Target, the chaperone NapD from Burkholderiaceae: MSARLKNAFLEMALIPESHIAGIVVHASKLDLEKIKQAISMFPGSEIHAISPEGKMVVTLEADRSGVLADQIDAIHAMQGVYSASLVYQHHEHVAALDEEIRNEPDASKLY

Starting nanobody (VHH): EVQLVESGGGLVQPGGSLRLSCAASGFTGSIETMGWFRQAPGQEREFVALIFWKDGIADYSDSAKGRFTISRDNAKNTVYLQMNSLKPEDTGVYFCAALLRLRSGSRTYVEFYWGQGTQVTVSS

The predicted pose of the binder on its target:
């Protein structure tokens, strides 16, 4: 593989990005606690609200949109999940985020 | 029947090391994510470390960073947690956690599992 192409790609990748997706997950009340635990397995996930009807508002954060897509697919495939609907997606360069968020590289965010 | 079998817990002195293992078996399919949580008596389970199986990306709690390393053996469906520089506050029951993509007939679905836990005690 050409080292020049790889170096150009690595230079582009040195501008870190943060991808955020907001989703609404509708799930069976019987599986709700297990689904909450499963979502907690995703780094950068946060459950903001859970309704009595089994609807959850979840945000996911990753350094690539492909990772978010994999996480959303996994949530949609969980036992007891009726739907997982993307309601918001945004990305920005990490330097535009509050620098207090991260002081060290996290291995989970480097490919 | 899905099983998560943890091992490697025990009693160690502060500054010591332990290596935890968790083997997933009893399913047809693949692993999405595996990881470790811990629980001290009277407290909630707290996140320690996890690894995405597809690309090997790991994440750590603040208390684990720099001291603990999570790794996987893809062929054995096994996750490991190497714990170094152990402190008394690391004491607790360590639970393996797994998110599995299961295949049953023509159906594929994702399901979450806990292991039974292995005790880690760090004491002089």
């Amino acid at each position: 593989m050409s080292a020049r192409l790889k170096n150009a790609f690595l230079e582009m990748a040195l501008i870190p990005e943060s991808h955020i997706a907001g989703i609404v997950v509708h799930a069976s009340k019987l599986d709700l606690e297990k689904i909450k635990q499963a979502i907690s397995m995703f780094p950068g996930s946060e459950i903001h609200a859970i309704s009595p009807e089994g609807k959850m508002v979840v945000t996911l954060e990753a350094d690539r949109s492909g990772v978010l897509a994999d996480q959303i697919d996994a949530i949609h495939a969980m036992q007891g999940v009726y739907s997982a609907s993307l309601v918001y997606q945004h990305h920005e360069h990490v330097a535009a985020l509050d620098e207090e968020i991260r002081n060290e590289p996290d291995a989970s965010k480097l490919y | 029947e899905v099983q998560l079998v943890e091992s490697g817990g025990g009693l160690v002195q502060p500054g010591g090391s332990l290596r935890l293992s968790c083997a997933a078996s009893g399913f047809t399919g693949s692993i999405e994510t595996m990881g470790w949580f811990r629980q001290a008596p009277g407290q909630e389970r707290e996140f320690v470390a996890l690894i995405f199986w597809k690309d090997g990306i790991a994440d750590y709690s603040d208390s684990a960073k720099g001291r603990f390393t999570i790794s996987r053996d893809n062929a054995k469906n096994t996750v490991y947690l190497q714990m170094n520089s152990l402190k008394p506050e690391d004491t607790g029951v360590y639970f393996c956690a797994a998110l599995l993509r299961l295949r049953s007939g023509s159906r594929t679905y994702v399901e979450f599992y806990w292991g039974q836990g292995t005790q880690v005690t760090v004491s002089s």

Residues are numbered sequentially along each chain, not by an antibody scheme. Nothing was measured experimentally: all structures and binding effects were computational predictions.

The site on NapD comprised two helical stretches and the loops after them. In the first, target M41 was surrounded by binder T33, F37, L50, A97 and F112, and CDR2 lay over target P43. In the second, target A74, A77, M78 and Q79 met CDR3. Binder K54, R101 and E111 formed salt bridges with target D70, D73 and K34, respectively.

## Trial 1: F112Q

In a word, the prediction for F112Q was worse. In CDR3, the phenylalanine had rested against target K34, Q37, A38 and M41 along one helix. With glutamine, the nanobody could not be placed reliably. A polar amide was probably a poor substitute for a ring covering alanine, methionine and the carbon stems of their neighbours. The starting design was kept.

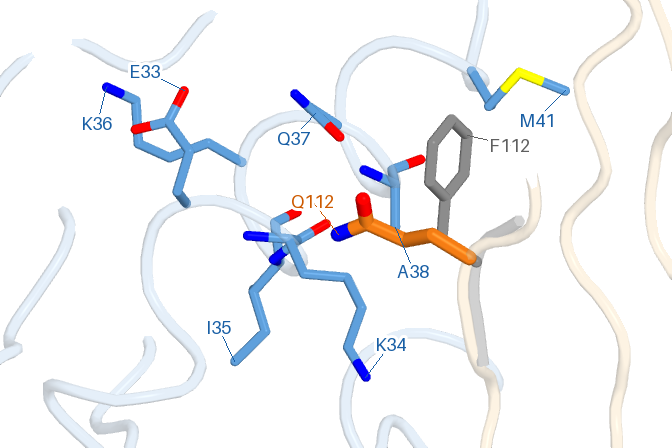
F112Q laid onto the earlier pose, with the old side chain gray, the new one orange and target residues, including K34, Q37, A38 and M41, blue. These views use one predicted model apiece and draw its polar contacts as dashes; a bond that most other predictions lack is treated as absent in the text.

## Trial 2: Y109A

Next came Y109A, which was predicted to hurt binding severely. The CDR3 tyrosine had leaned on target loop residue Q79, and the alanine variant gave no dependable binding geometry. Removing the ring may have cost both that surface and some support for the shape of CDR3. Y109 stayed.

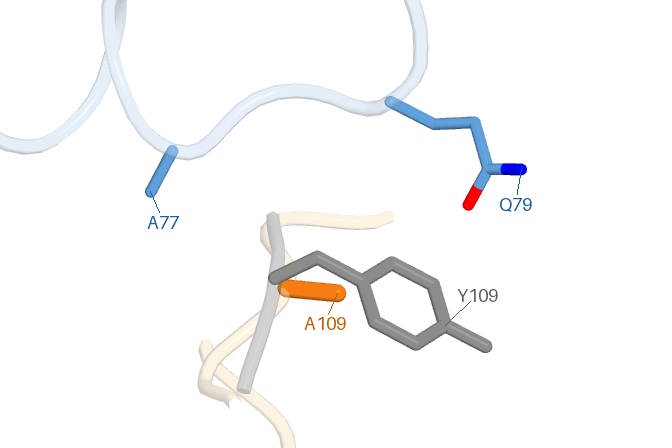
Y109A beside target A77 and Q79.

## Trial 3: E32I

With E32I, binding was expected to be better. The CDR1 glutamate had only grazed target A74, while isoleucine grazed both F42 and A74. Elsewhere, binder L99 gained contact with target M41, and binder F52 lost its contact with target F42. The benefit plausibly came from removing a charge beside a nonpolar patch. This variant became the best design so far.

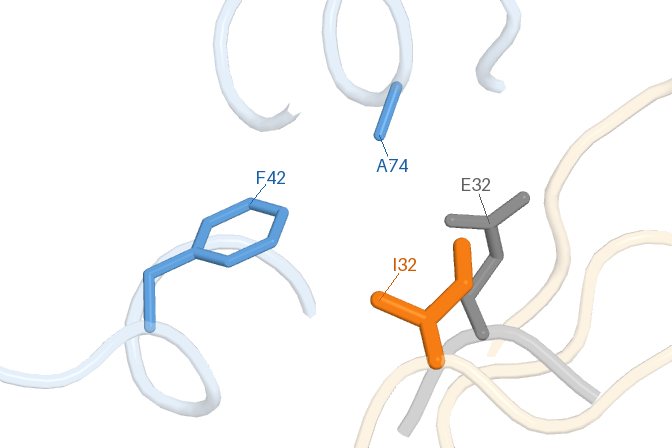
E32I near target F42 and A74.

## Trial 4: V110H

The short verdict on V110H was far worse predicted binding. This CDR3 valine had nestled against target A74, A77 and M78, with a backbone-to-backbone hydrogen bond to A77. No trustworthy complex emerged with histidine, whose larger, more polar ring probably did not fit where the two backbones ran so close. The replacement was dropped.

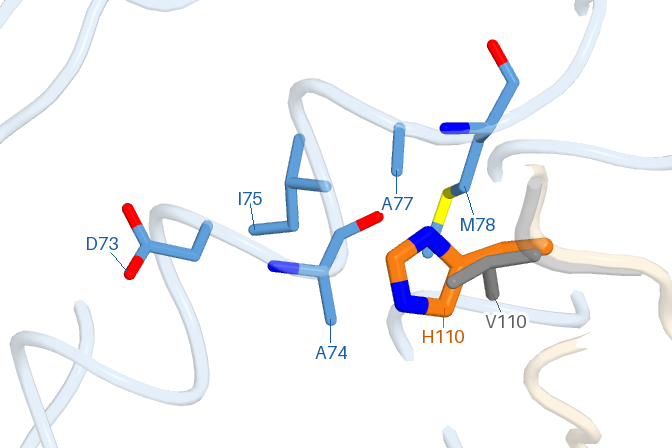
V110H laid onto the earlier pose, among target residues including A74, A77 and M78.

## Trial 5: F52Y

The next replacement, F52Y, greatly helped modelled binding. In the best design so far, this CDR2 phenylalanine had no consistent contact with the target, whereas tyrosine settled against target P43. Aromatic rings pair well with proline, and the hydroxyl may have suited a partly exposed position, although no hydrogen bond to the target was seen. Y52 was carried forward with I32.

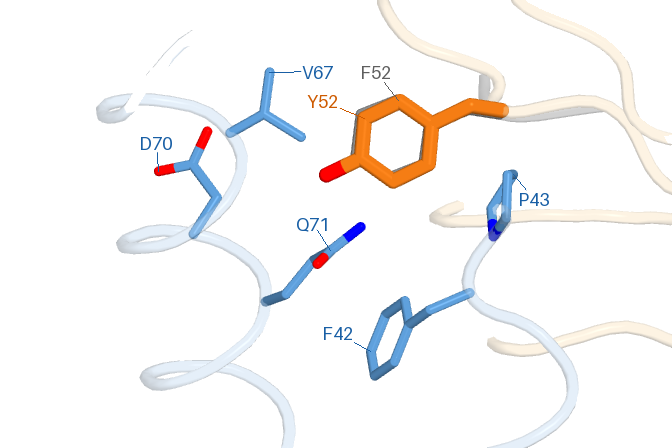
F52Y with target F42, P43, V67, D70 and Q71.

## Trial 6: G35P

With G35P, predicted binding was far poorer. The CDR1 glycine had made only glancing contact with target M41, and the proline variant could not be positioned with confidence. Proline adds bulk, restricts the backbone and removes an amide hydrogen, so it may have crowded M41 or disturbed the nanobody's own fold. Glycine was retained.

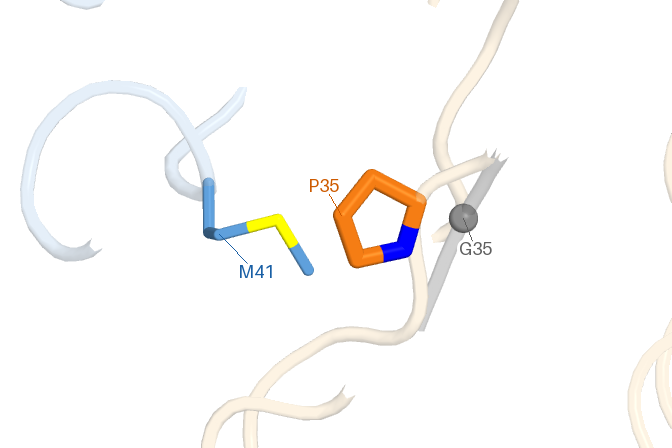
G35P laid onto the earlier pose, next to target M41.

## Trial 7: V110I

Put briefly, the computed result for V110I was far worse. Isoleucine kept the valine's contacts with target A74, A77 and M78 and the backbone hydrogen bond to A77, while binder F112 lost contact with target K34. That small change hardly explained so large a penalty, though the extra carbon may have shifted CDR3. Valine stayed.

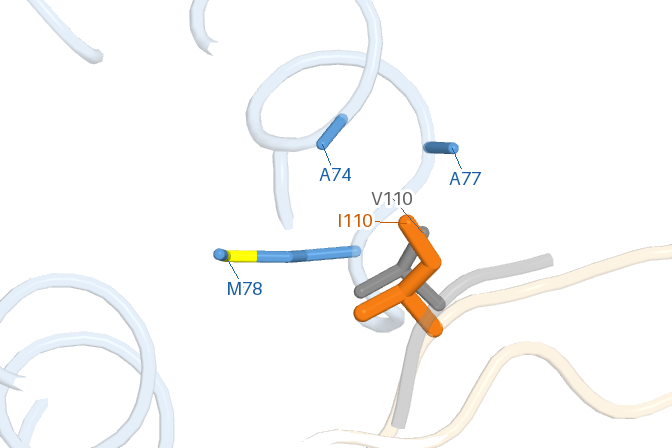
V110I against target A74, A77 and M78.

## Trial 8: I32Y

I32Y came next and hurt predicted binding. Isoleucine had only brushed target F42 and A74. Tyrosine lay against target D70 and A74 and hydrogen-bonded to the D70 backbone, but binder Y109 lost its contact with target Q79. The larger ring may have gained local contacts at the expense of the fit elsewhere. I32 was kept.

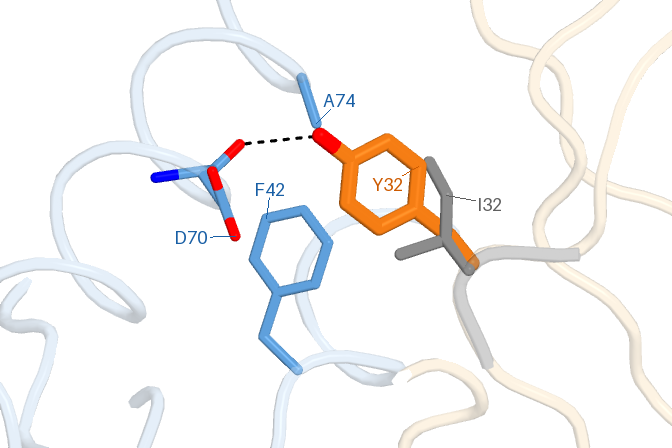
I32Y with target F42, D70 and A74.

## Trial 9: E111D

With E111D, binding was expected to be comparable. The CDR3 glutamate had both lain along target K34 and formed a salt bridge with it. The shorter aspartate kept only the salt bridge, suggesting that the extra side-chain contact contributed little. The best design so far was unchanged.

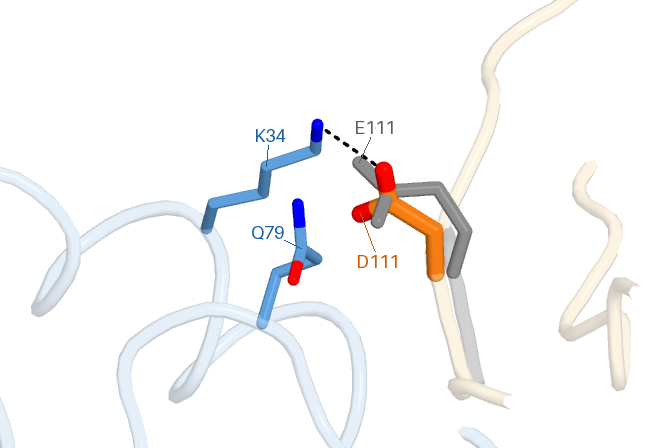
E111D near target K34 and Q79.

## Trial 10: A98V

In a word, the prediction for A98V was neutral. Alanine and valine at this CDR3 position both only skimmed target M41, so the added methyl groups apparently found little to cover. Binder Y52 gained contact with target F42, without an evident benefit. The replacement was not adopted.

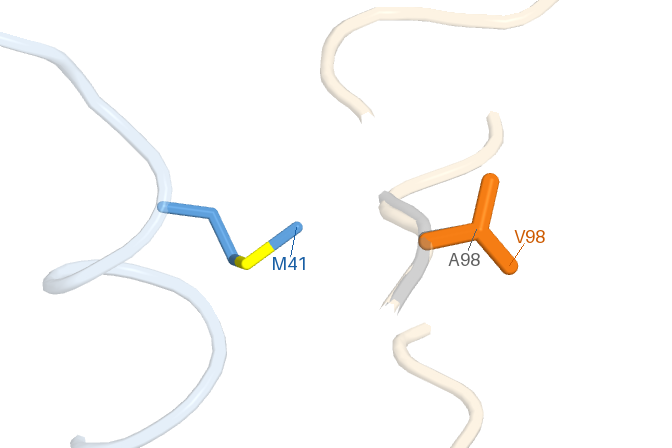
A98V near target M41.

## Trial 11: A58T

Then came A58T, which helped predicted binding. Neither residue at this CDR2 position touched the target consistently. Around it, binder Y52 gained contact with target F42 and binder I57 with target P43, while binder D55 came near the like-charged target D63. The effect was presumably indirect, with the branched threonine adjusting how CDR2 sat. T58 joined I32 and Y52 in the best design so far.

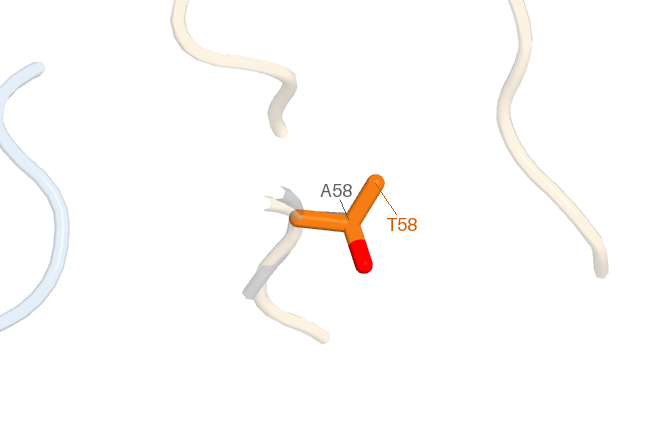
A58T, with no target residue close enough to be drawn.

## Trial 12: E111D with T58

When E111D was made in this new background, expected binding was comparable. Here the glutamate also hydrogen-bonded to target Q79. Aspartate gave up that bond and the close packing with target K34 but preserved the salt bridge, and binder V110 gained a backbone hydrogen bond with Q79. These changes were either minor or offset one another. E111 remained.

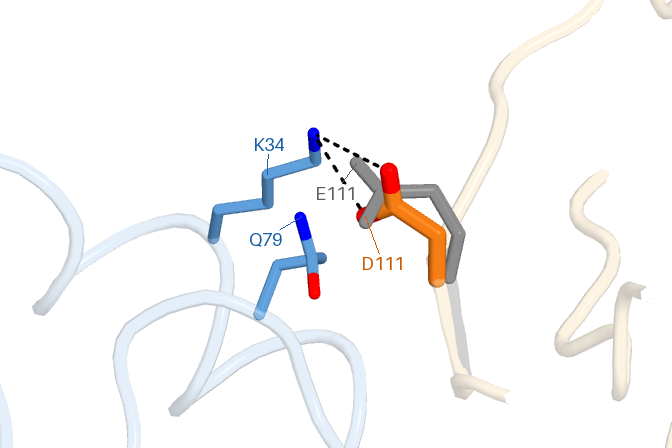
E111D with target K34 and Q79.

## Trial 13: F112L

The computed verdict on F112L was neutral. Leucine covered target Q37, A38 and M41 as phenylalanine had, suggesting that nonpolar bulk mattered more here than aromaticity. Binder E111 lost its packing and salt bridge with target K34, and binder W114 no longer rested on target Q37, at no clear net cost. F112 was kept.

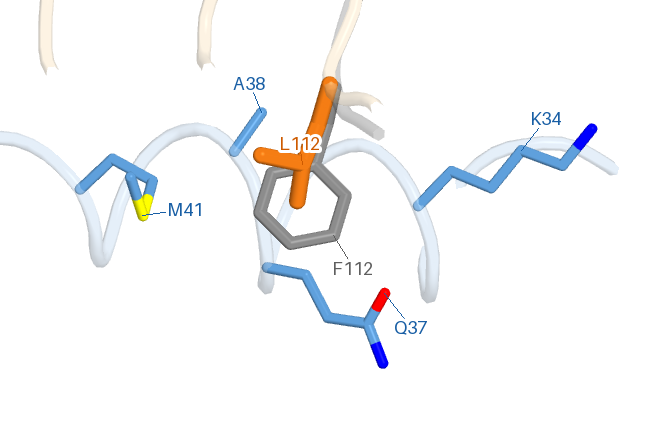
F112L against target K34, Q37, A38 and M41.

## Trial 14: A98V with T58

A98V was tried next in the T58 background and left predicted binding about the same. Both side chains again made only marginal contact with target M41, and no other contacts changed. The position seemed to tolerate either small nonpolar residue. Alanine stayed.

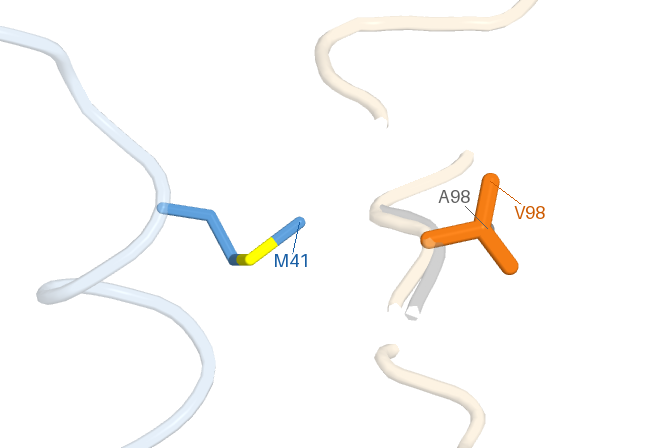
A98V beside target M41.

## Trial 15: V110I with T58

With V110I in this background, binding was expected to be far poorer. Isoleucine retained the contacts with target A74, A77 and M78 and even added a backbone hydrogen bond with target Q79. In CDR2, however, Y52 lost target V67 and Q71, and D55 was no longer near target D63. Extra bulk might have tilted the nanobody, but the local contacts again did not account for the penalty. V110 was retained.

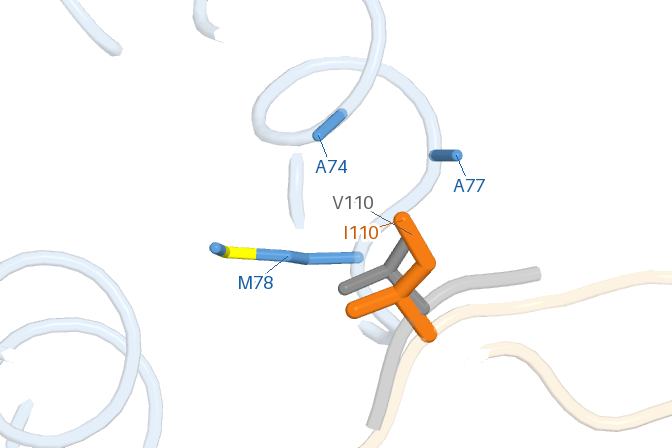
V110I with target A74, A77 and M78.

## Trial 16: F112R

In short, the prediction for F112R was far worse. The ring had covered target Q37, A38 and M41, and arginine left the nanobody without a reliable placement. Burying a charge there, close to the positive target K34, was probably costly. This fitted the tolerance of leucine and the penalty for glutamine. The replacement was discarded.

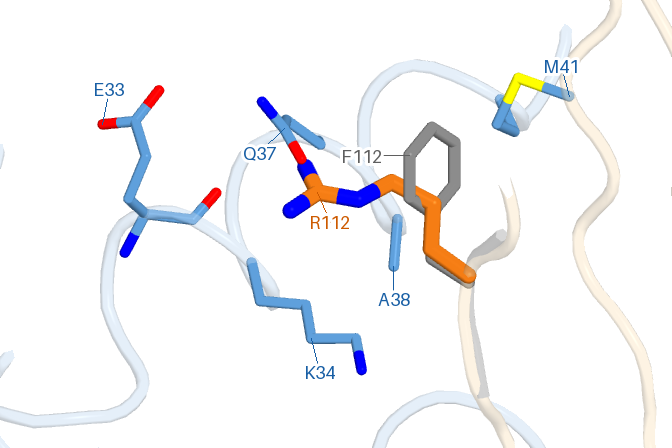
F112R laid onto the earlier pose, with target E33, K34, Q37, A38 and M41.

## Trial 17: L99M

L99M followed and badly hurt modelled binding. Like the CDR3 leucine, methionine reached target A38, M41, F42 and M78. However, binder T33 lost its hydrogen bond to the target M41 backbone, and binder Y52 lost target F42 and P43. The longer, more flexible side chain may have changed the spacing at the centre of the interface. Leucine stayed.

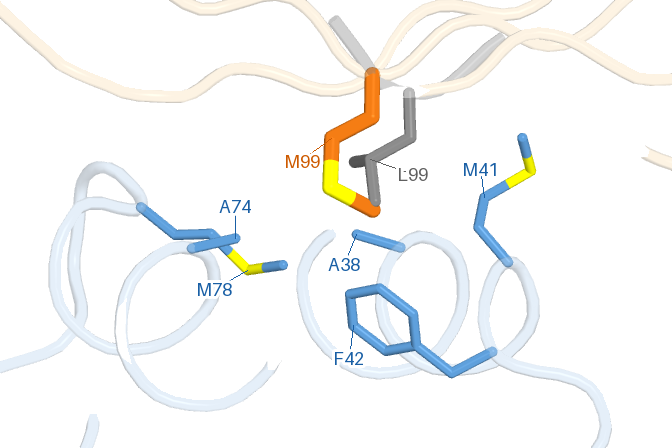
L99M among target A38, M41, F42, A74 and M78.

## Trial 18: V110Y

With V110Y, predicted binding was far poorer. Valine had fitted against target A74, A77 and M78, whereas the tyrosine variant yielded no credible complex. As with histidine and isoleucine, excess size was the simplest inference. The replacement was not carried forward.

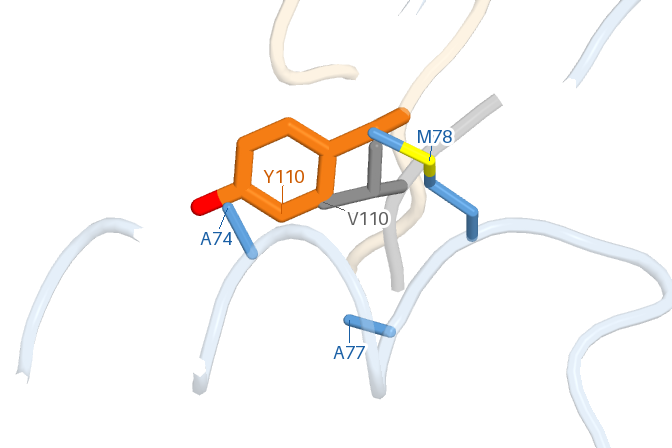
V110Y beside target A74, A77 and M78.

## The resulting design

The best design overall carried E32I, F52Y and A58T. It was predicted to bind far better than the start, with a confidently modelled interface.

Final nanobody: EVQLVESGGGLVQPGGSLRLSCAASGFTGSIITMGWFRQAPGQEREFVALIYWKDGITDYSDSAKGRFTISRDNAKNTVYLQMNSLKPEDTGVYFCAALLRLRSGSRTYVEFYWGQGTQVTVSS

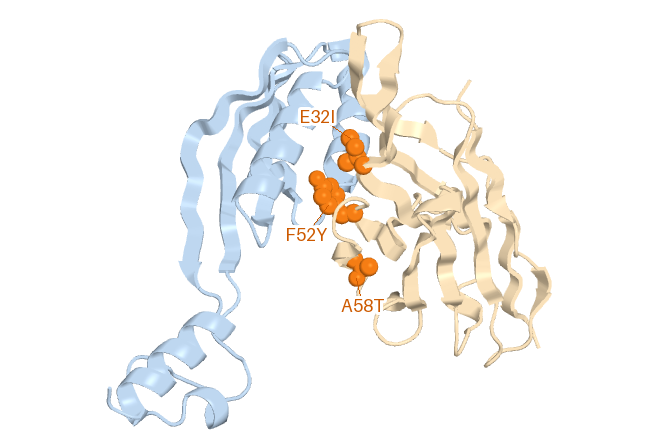
The whole final complex, with NapD pale blue, the nanobody pale orange and the side chains of I32, Y52 and T58 as orange spheres.

## What NapD wanted from a binder

The predictions favored a closely fitted nonpolar core in CDR3: leucine at binder position 99 between target M41, F42 and M78, valine at 110 against target A74, A77 and M78, and phenylalanine or leucine at 112 over target A38 and M41. Around that core, they favored tyrosine at 109 beside target Q79, tyrosine at 52 on target P43, isoleucine at 32, and threonine at 58, probably as support for CDR2. Binder position 111 accepted either acidic residue, and 98 accepted alanine or valine. The salt bridges from binder K54 and R101 persisted but were never tested.

The predictions disfavored larger side chains at 110, polar or charged ones at 112, methionine at 99, alanine at 109, tyrosine at 32 and proline at 35. Preserving or adding local contacts was not enough, since several replacements that did so lost contacts elsewhere and lowered predicted binding.